# A helical minibinder for ribonuclease VapC

The starting design is a 70-residue minibinder that lays its first helix across the ribonuclease VapC, with its second helix adding contacts alongside.

Target sequence: MYMLDTNICIYIIKNKPASVRAKFEQMQIGDVAMSMITFGELEYGALRSQNAIRQLQIIDDLSRYIPVLAMQQEVAKTYAEIRADLTSKGTPIGNNDLWIAAHARTIGATLVSNNTKEFVRVDGLKLENWV

Starting design: MKKEDKEEITKNALKILIRLFDIKRILQDILEINERSGSDKEIKDMLEDMIEIIDRLMELTLKIAEKVRQ

The predicted pose of the binder on its target:
Amino acid sequence: MYMLDTNICIYIIKNKPASVRAKFEQMQIGDVAMSMITFGELEYGALRSQNAIRQLQIIDDLSRYIPVLAMQQEVAKTYAEIRADLTSKGTPIGNNDLWIAAHARTIGATLVSNNTKEFVRVDGLKLENWV
Amino acid sequence: MKKEDKEEITKNALKILIRLFDIKRILQDILEINERSGSDKEIKDMLEDMIEIIDRLMELTLKIAEKVRQ
Repeated sequence: MYMLDTNICIYIIKNKPASVRAKFEQMQIGDVAMSMITFGELEYGALRSQNAIRQLQIIDDLSRYIPVLAMQQEVAKTYAEIRADLTSKGTPIGNNDLWIAAHARTIGATLVSNNTKEFVRVDGLKLENWV
Repeated sequence: MKKEDKEEITKNALKILIRLFDIKRILQDILEINERSGSDKEIKDMLEDMIEIIDRLMELTLKIAEKVRQ
């Protein structure tokens, strides 16, 4: 299972860069998903756009084959553990990224992100960059 | 059906879906250009019909993938 972060989903929508599309085309239905946090970020971006109706339709179409995963209560426990660890090391990451990392780690998914510099700080997180 | 054949079908279904997704976006772009450039009704009707056909193809492709994965 691969969990795609918000930026990777945007790259799929925009059909660039070519490396993301090449990797995505090697996948099957059921191999890829997004966190509900990513879905919220995509929806927010759509609502701020000049053509919100069209952008919301694009996100709806995407979600038909990249499912939006709800978060179990366990994700919040993992979030607290990761946050406490990163705070003690003085190396915090952004709050939405922290939730996405917690979600991926809880379900044992590989997180796909172009922002590997921050996510490598999270212990026990499987991480790939398709860019 | 063999496991390998199921995997190949679901992989090709994803390839179809992402291409249909891209085509739909291009059709929507053409529709927007037509609307701001004189709003030719016959062109509008054809583009809307094409988008409807794309949506049906995406739906059927997803149904094939779901049936194969069961």

On helix 1, binder Leu14, Leu17, Ile18 and Phe21 cover a largely hydrophobic patch that includes target Phe24, Ile58, Leu62 and Tyr65. Farther along, binder Lys24 pairs with target Asp61, and binder Asp29 and Glu32 with target Arg54. Helix 2 reaches target Ile29 and Arg64.

Every structure and binding outcome here is a computed prediction, and none has been measured. Each step alters the working design, the best so far, and is compared with it.

## Step 1: I18T and R69W

Binder Ile18 rests against target Arg21, Phe24 and Tyr65, while binder Arg69, on helix 2, hydrogen-bonds to the backbone of target Ile29. The model suggests that I18T with R69W leaves affinity about where it was, so the starting design stays.

Thr18 touches target Arg21 and Glu25, and Trp69 only grazes target Gln28. New contacts elsewhere, including binder Met58 against target Tyr65, may offset what is lost.

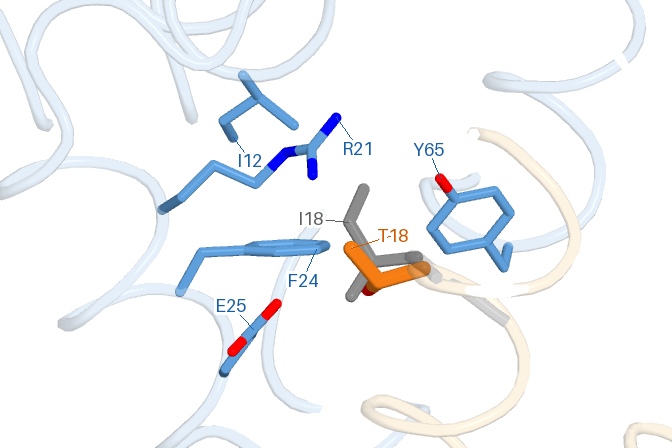
I18T beside target Ile12, Arg21, Phe24, Glu25 and Tyr65, with the old side chain gray, the new one orange and target residues blue. The close-ups each come from a single predicted structure, whose polar contacts are dashed; the text counts only contacts that most of the models share.

## Step 2: I18H

The same Ile18, lying against target Arg21, Phe24 and Tyr65, now becomes histidine. I18H is predicted to make the design a stronger binder, and it is carried forward.

His18 keeps the contacts with target Phe24 and Tyr65, adds Ile12, and hydrogen-bonds to target Asn15, Tyr65 and the Ile12 backbone. Binder Asp22 trades its salt bridge with target Arg21 for a hydrogen bond to Asn15. A flat ring with polar nitrogens probably suits this mixture of aromatic and polar groups.

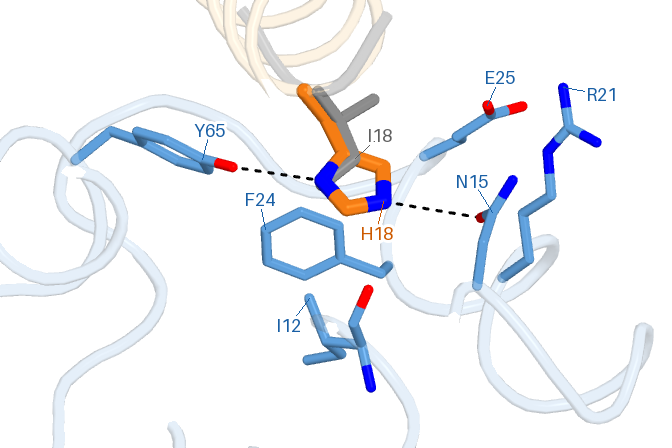
I18H with target Ile12, Asn15, Phe24 and Tyr65.

## Step 3: M58V

Binder Met58 reaches from helix 2 to target Tyr65. The expectation from modelling is that M58V weakens binding, so methionine stays.

Val58 merely brushes target Arg64. Binder His18 loses its hydrogen bond to target Tyr65, and binder Phe21 loses touch with target Ile13 and Ile58. Methionine's long side chain may support the central packing in a way that short, branched valine cannot.

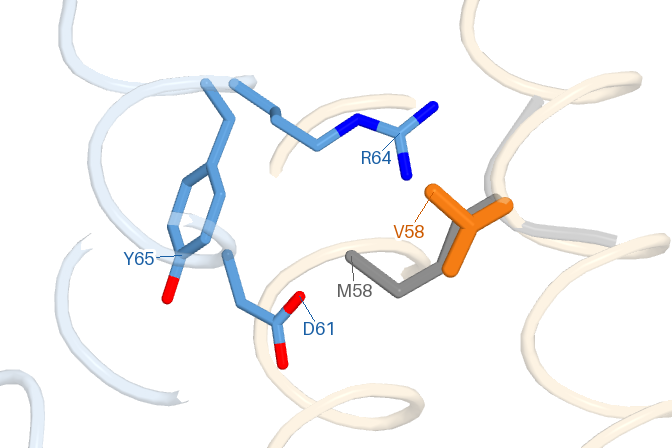
M58V with target Asp61, Arg64 and Tyr65.

## Step 4: L14V and L17F

Binder Leu14 nestles among target Phe24, Met27, Gln28, Ile29 and Tyr65, and binder Leu17 shares the last two. Introducing L14V and L17F greatly decreases predicted affinity, and neither is kept.

Val14 no longer reaches target Met27 or Tyr65, and Phe17 touches Tyr65 but not Ile29. A backbone hydrogen bond between binder Thr10 and target Ile29 also disappears. Valine may leave a gap or phenylalanine may crowd the interface; their effects cannot be separated here.

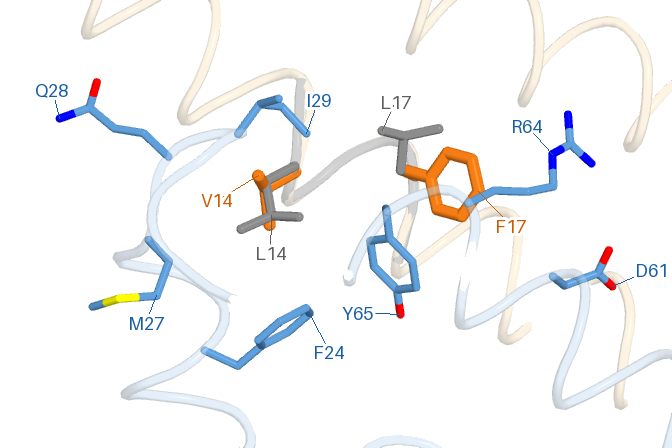
L14V and L17F with target Phe24, Met27, Gln28, Ile29 and Tyr65.

## Step 5: K11L

Binder Lys11 lies along Gln26 and Gln28 of the target. The model suggests that K11L leaves affinity essentially unchanged, and the working design keeps lysine.

Leu11 skims the target from Glu25 to Gln28. This mostly polar stretch seems to offer a hydrophobic side chain little to bury itself in.

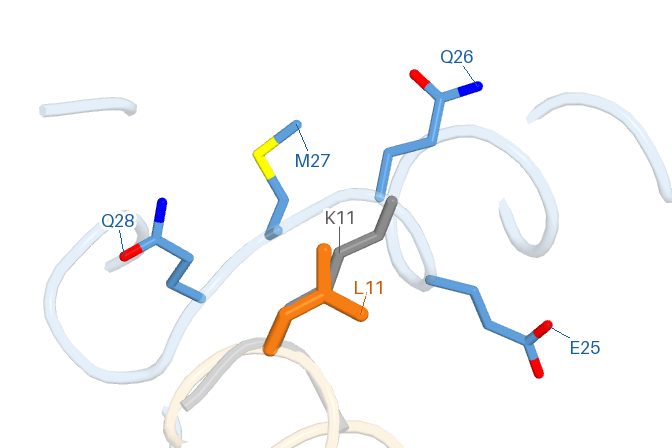
K11L with target Glu25, Gln26, Met27 and Gln28.

## Step 6: F21W

Binder Phe21 sits at the middle of the interface, among target Ile13, Ile58, Asp61, Leu62 and Tyr65. F21W leaves the design a weaker binder in the prediction and is set aside.

Trp21 keeps these neighbours and adds a hydrogen bond to the backbone of target Ile58, so the contacts alone do not explain the loss. The larger ring may fit less comfortably.

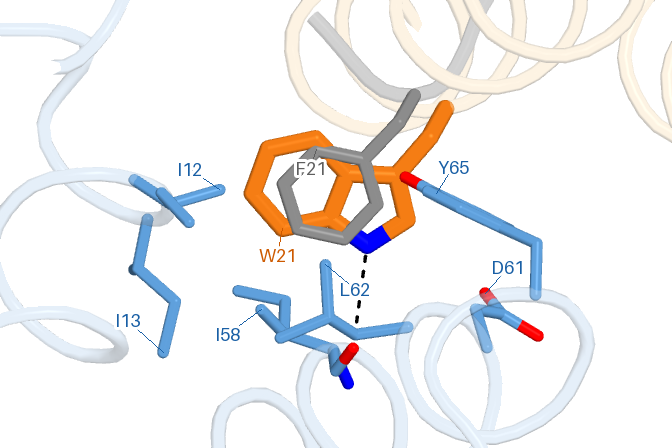
F21W with target Ile13, Ile58, Asp61, Leu62 and Tyr65.

## Step 7: F21D

Aspartate now replaces the Phe21 ring in the same cluster of target side chains. F21D is expected to weaken binding severely, and phenylalanine stays.

The model cannot place this variant on the target with confidence, so no new contacts can be described. The change probably removes important hydrophobic packing while bringing a negative charge near target Asp61.

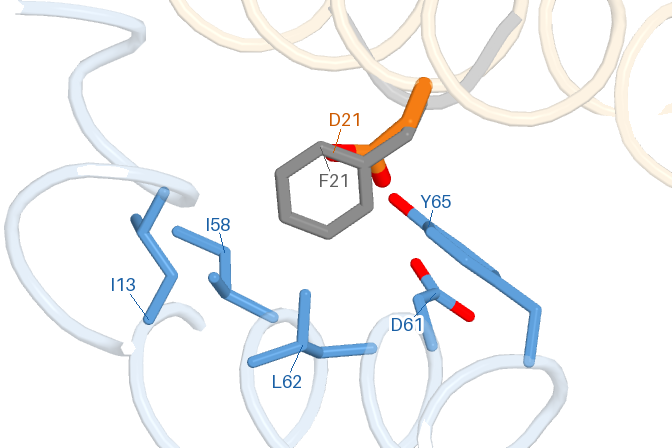
F21D laid onto the working design's pose, with target Ile13, Ile58, Asp61, Leu62 and Tyr65.

## Step 8: E59L

Binder Glu59, on helix 2, makes only glancing contact with target Arg64. Introducing E59L leaves computed affinity about the same, and the change is not kept.

Leu59 finds no lasting partner on the target, which suggests that this position contributes little.

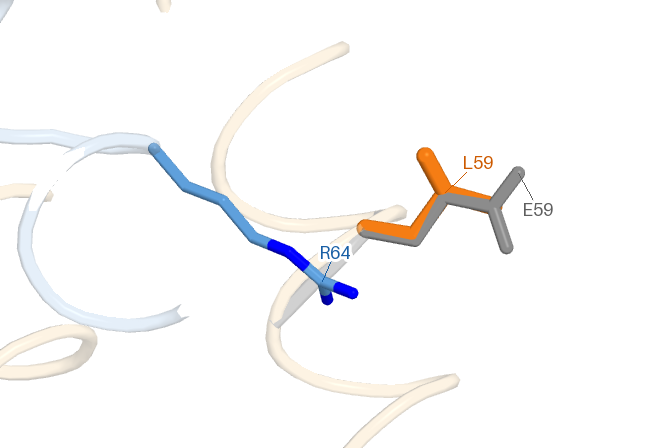
E59L with target Arg64.

## Step 9: Q28T

The binder's own Gln28 lightly touches target Arg54, Gln57 and Ile58. The model suggests that Q28T leaves affinity where it was, so glutamine remains.

Thr28 settles against target Arg54, apparently exchanging one modest contribution for another.

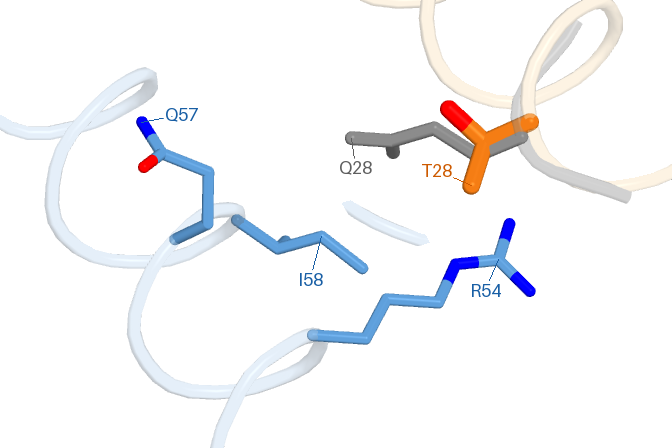
Q28T with target Arg54, Gln57 and Ile58.

## Step 10: L17A and R25Q

Binder Leu17 contacts target Ile29 and Tyr65. Binder Arg25 lies against target Ile13 and Ile58, and its backbone hydrogen-bonds to target Arg54. Together, L17A and R25Q give a stronger predicted binder, which becomes the working design.

Ala17 still touches target Tyr65, and Gln25 retains target Ile58 and the bond to Arg54. On helix 2, binder Leu62 gains contact with target Tyr65, and binder Arg69 with target Gly30. Alanine may let that helix settle closer, while glutamine removes a positive charge near target Arg54. Neither change is tested alone, so the credit belongs to the pair.

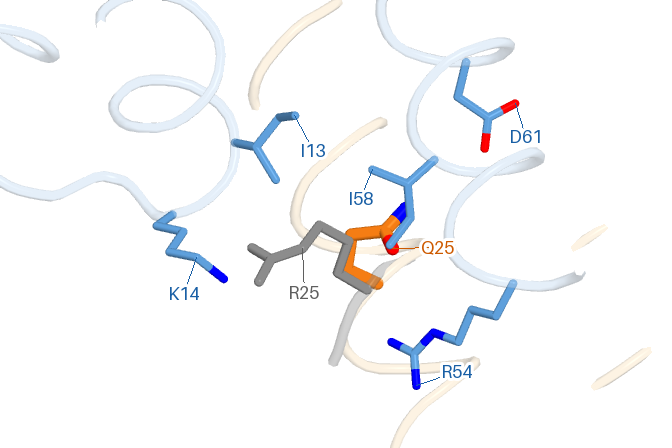
R25Q with target Ile13, Lys14, Arg54, Ile58 and Asp61.

## Step 11: T10S and K11R

Binder Thr10 hydrogen-bonds to target Gln28 and, backbone to backbone, to Ile29; binder Lys11 touches target Gln26. The prediction is that T10S with K11R leaves binding unchanged, and neither is adopted.

Ser10 keeps the backbone bond, which needs no particular side chain, and Arg11 lies along target Gln26 and Gln28. Such conservative replacements probably do much the same job as the originals.

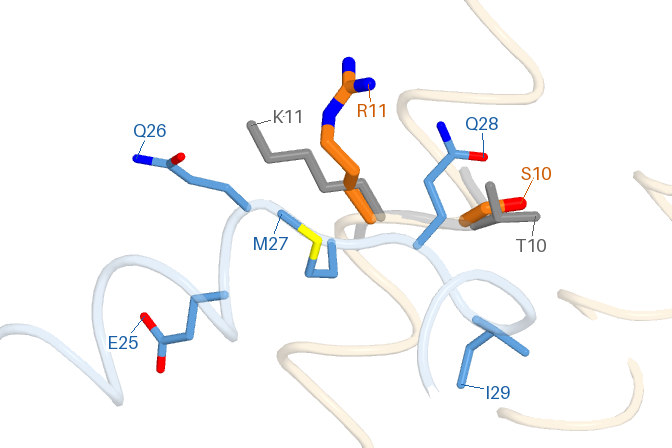
T10S and K11R with target Gln26, Gln28 and Ile29.

## Step 12: F21Y and E59L

Binder Phe21 occupies its site beside target Ile13, Ile58, Asp61, Leu62 and Tyr65, while binder Glu59 grazes target Arg64. Introducing F21Y and E59L decreases modelled affinity, so the working design stands.

Tyr21 hydrogen-bonds to the backbone of target Ile13 but loses Asp61 and Leu62, and Leu59 has no stable contact. Binder Glu32 also loses its hydrogen bond to target Asn51. Since E59L alone makes little difference in step 8, tyrosine is the likelier cause, perhaps because its hydroxyl shifts the ring.

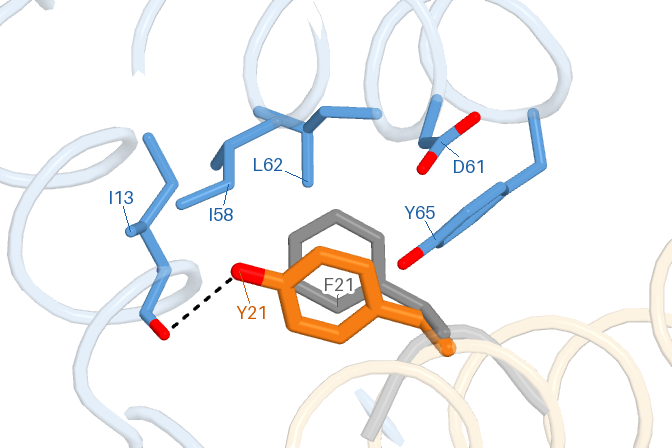
F21Y with target Ile13, Ile58, Asp61, Leu62 and Tyr65.

## Step 13: I26D

Binder Ile26, on helix 1, has no persistent contact with the target. The model suggests that I26D leaves affinity much as before, and isoleucine stays.

Asp26 also remains clear of the target, which probably explains why a charge is tolerated. The salt bridge from binder Arg19 to target Glu25 disappears without evident cost.

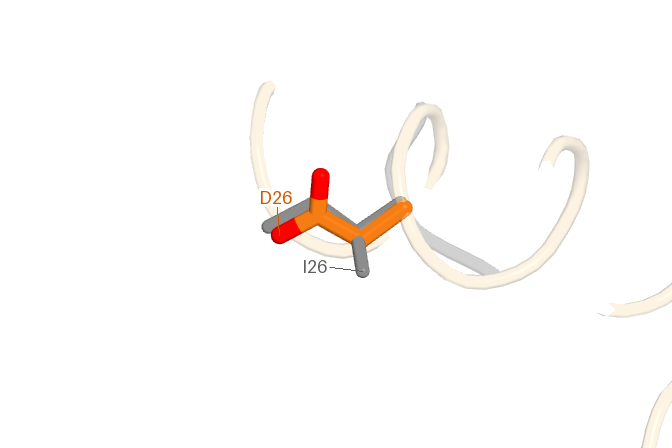
I26D, with no target residue close enough to be drawn.

## Step 14: K11R and A65G

Binder Lys11 touches target Gln26, and binder Ala65, on helix 2, sits against target Ile29. K11R with A65G yields an equally good binder in the model, and the pair is not carried forward.

Arg11 keeps the Gln26 contact, while Gly65 scarcely reaches target Ile29. Binder Thr10 and Ala13 now press against that isoleucine, possibly making up for the missing methyl group.

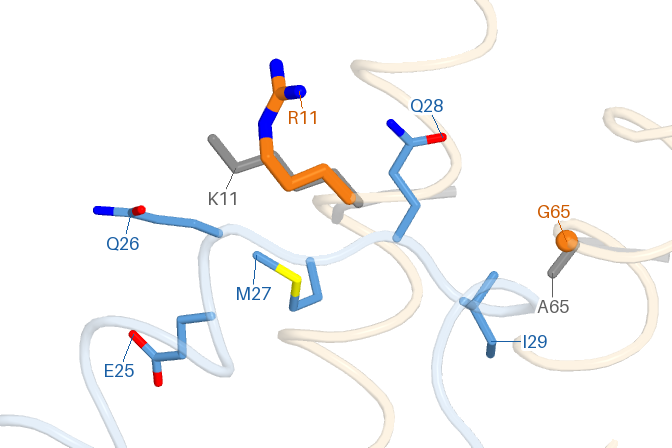
K11R and A65G with target Gln26, Gln28 and Ile29.

## Step 15: R19K and A65Y

Binder Arg19 forms a salt bridge with target Glu25, and binder Ala65 rests on target Ile29. R19K with A65Y is expected to weaken binding greatly, and both are discarded.

Lys19 makes no lasting contact. The binder's new Tyr65 hydrogen-bonds to target Gln28 and the Ile29 backbone, but binder Thr10 loses its backbone bond to Ile29 and binder Leu14 parts from target Phe24. The bulky ring may displace helix 1. That would fit step 13, where the salt bridge seems dispensable, although neither change is isolated.

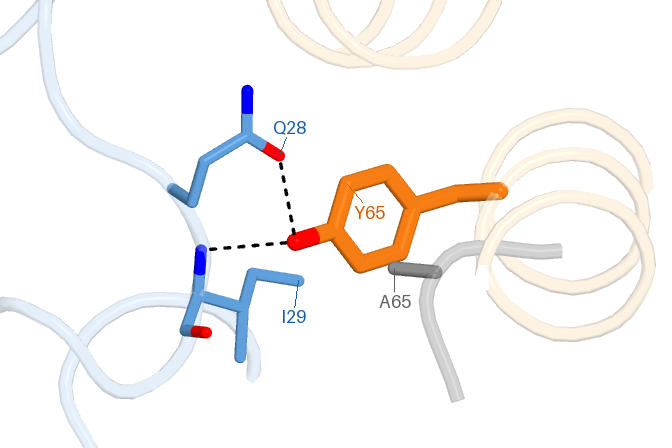
A65Y with target Gln28 and Ile29.

## Step 16: K11R and Q28T

Binder Lys11 lies against target Gln26, and binder Gln28 just reaches target Arg54. Introducing K11R and Q28T leaves predicted affinity about unchanged, so neither is kept.

Arg11 and Thr28 rest on those same target residues, consistent with the tolerance both positions show in earlier steps.

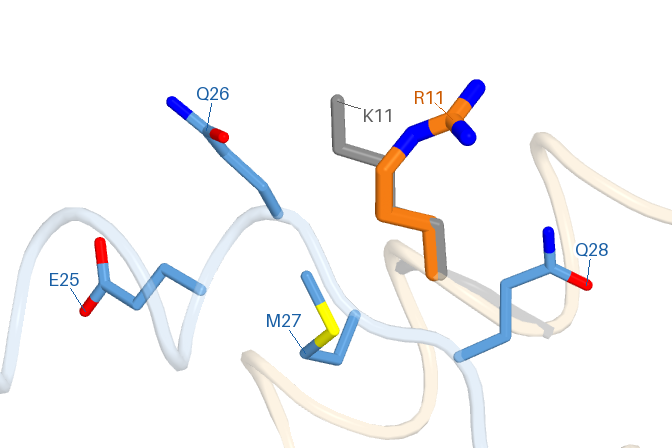
K11R with target Glu25, Gln26, Met27 and Gln28.

## The final design

The best design carries I18H, L17A and R25Q. It is predicted to bind far better than the starting design, and its interface is modelled with confidence.

Final sequence: MKKEDKEEITKNALKIAHRLFDIKQILQDILEINERSGSDKEIKDMLEDMIEIIDRLMELTLKIAEKVRQ

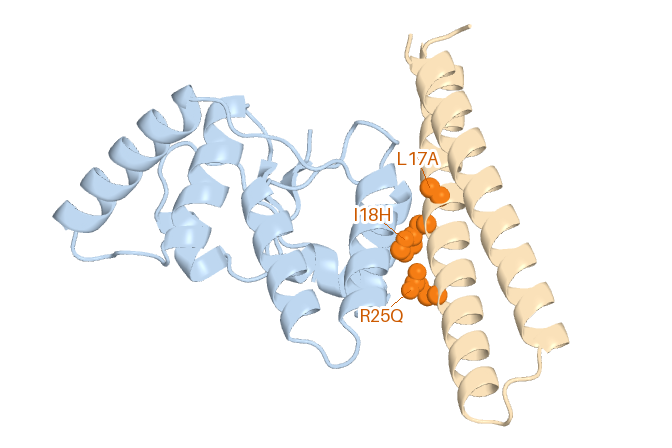
The whole final complex, with the target pale blue, the binder pale orange and the side chains changed by L17A, I18H and R25Q as orange spheres.

## What this target wants from a binder

The predictions favor a closely fitted hydrophobic centre around target Tyr65, carried by binder positions 14, 18, 21 and 58. Phenylalanine is preferred at 21 over the larger or more polar residues tried. Histidine at 18 combines packing with hydrogen bonds, and methionine at 58 has the reach that valine lacks. Leucine at 14, a small residue at 17 and neutral glutamine at 25 are also favored, though that evidence comes from paired changes.

Around this centre, the best model keeps binder Lys24 opposite target Asp61, acidic residues at binder 29 and 32 opposite target Arg54, and hydrogen bonds from binder Thr10 and Arg69 to the backbone of target Ile29. Binder positions 11, 26, 28 and 59 tolerate the replacements tried without gaining from them.

The predictions argue against a negative charge at binder position 21 and, less certainly, against bulky rings at 17 and 65. An added hydrogen bond appears to help only when the side chain that makes it also fits the surrounding packing.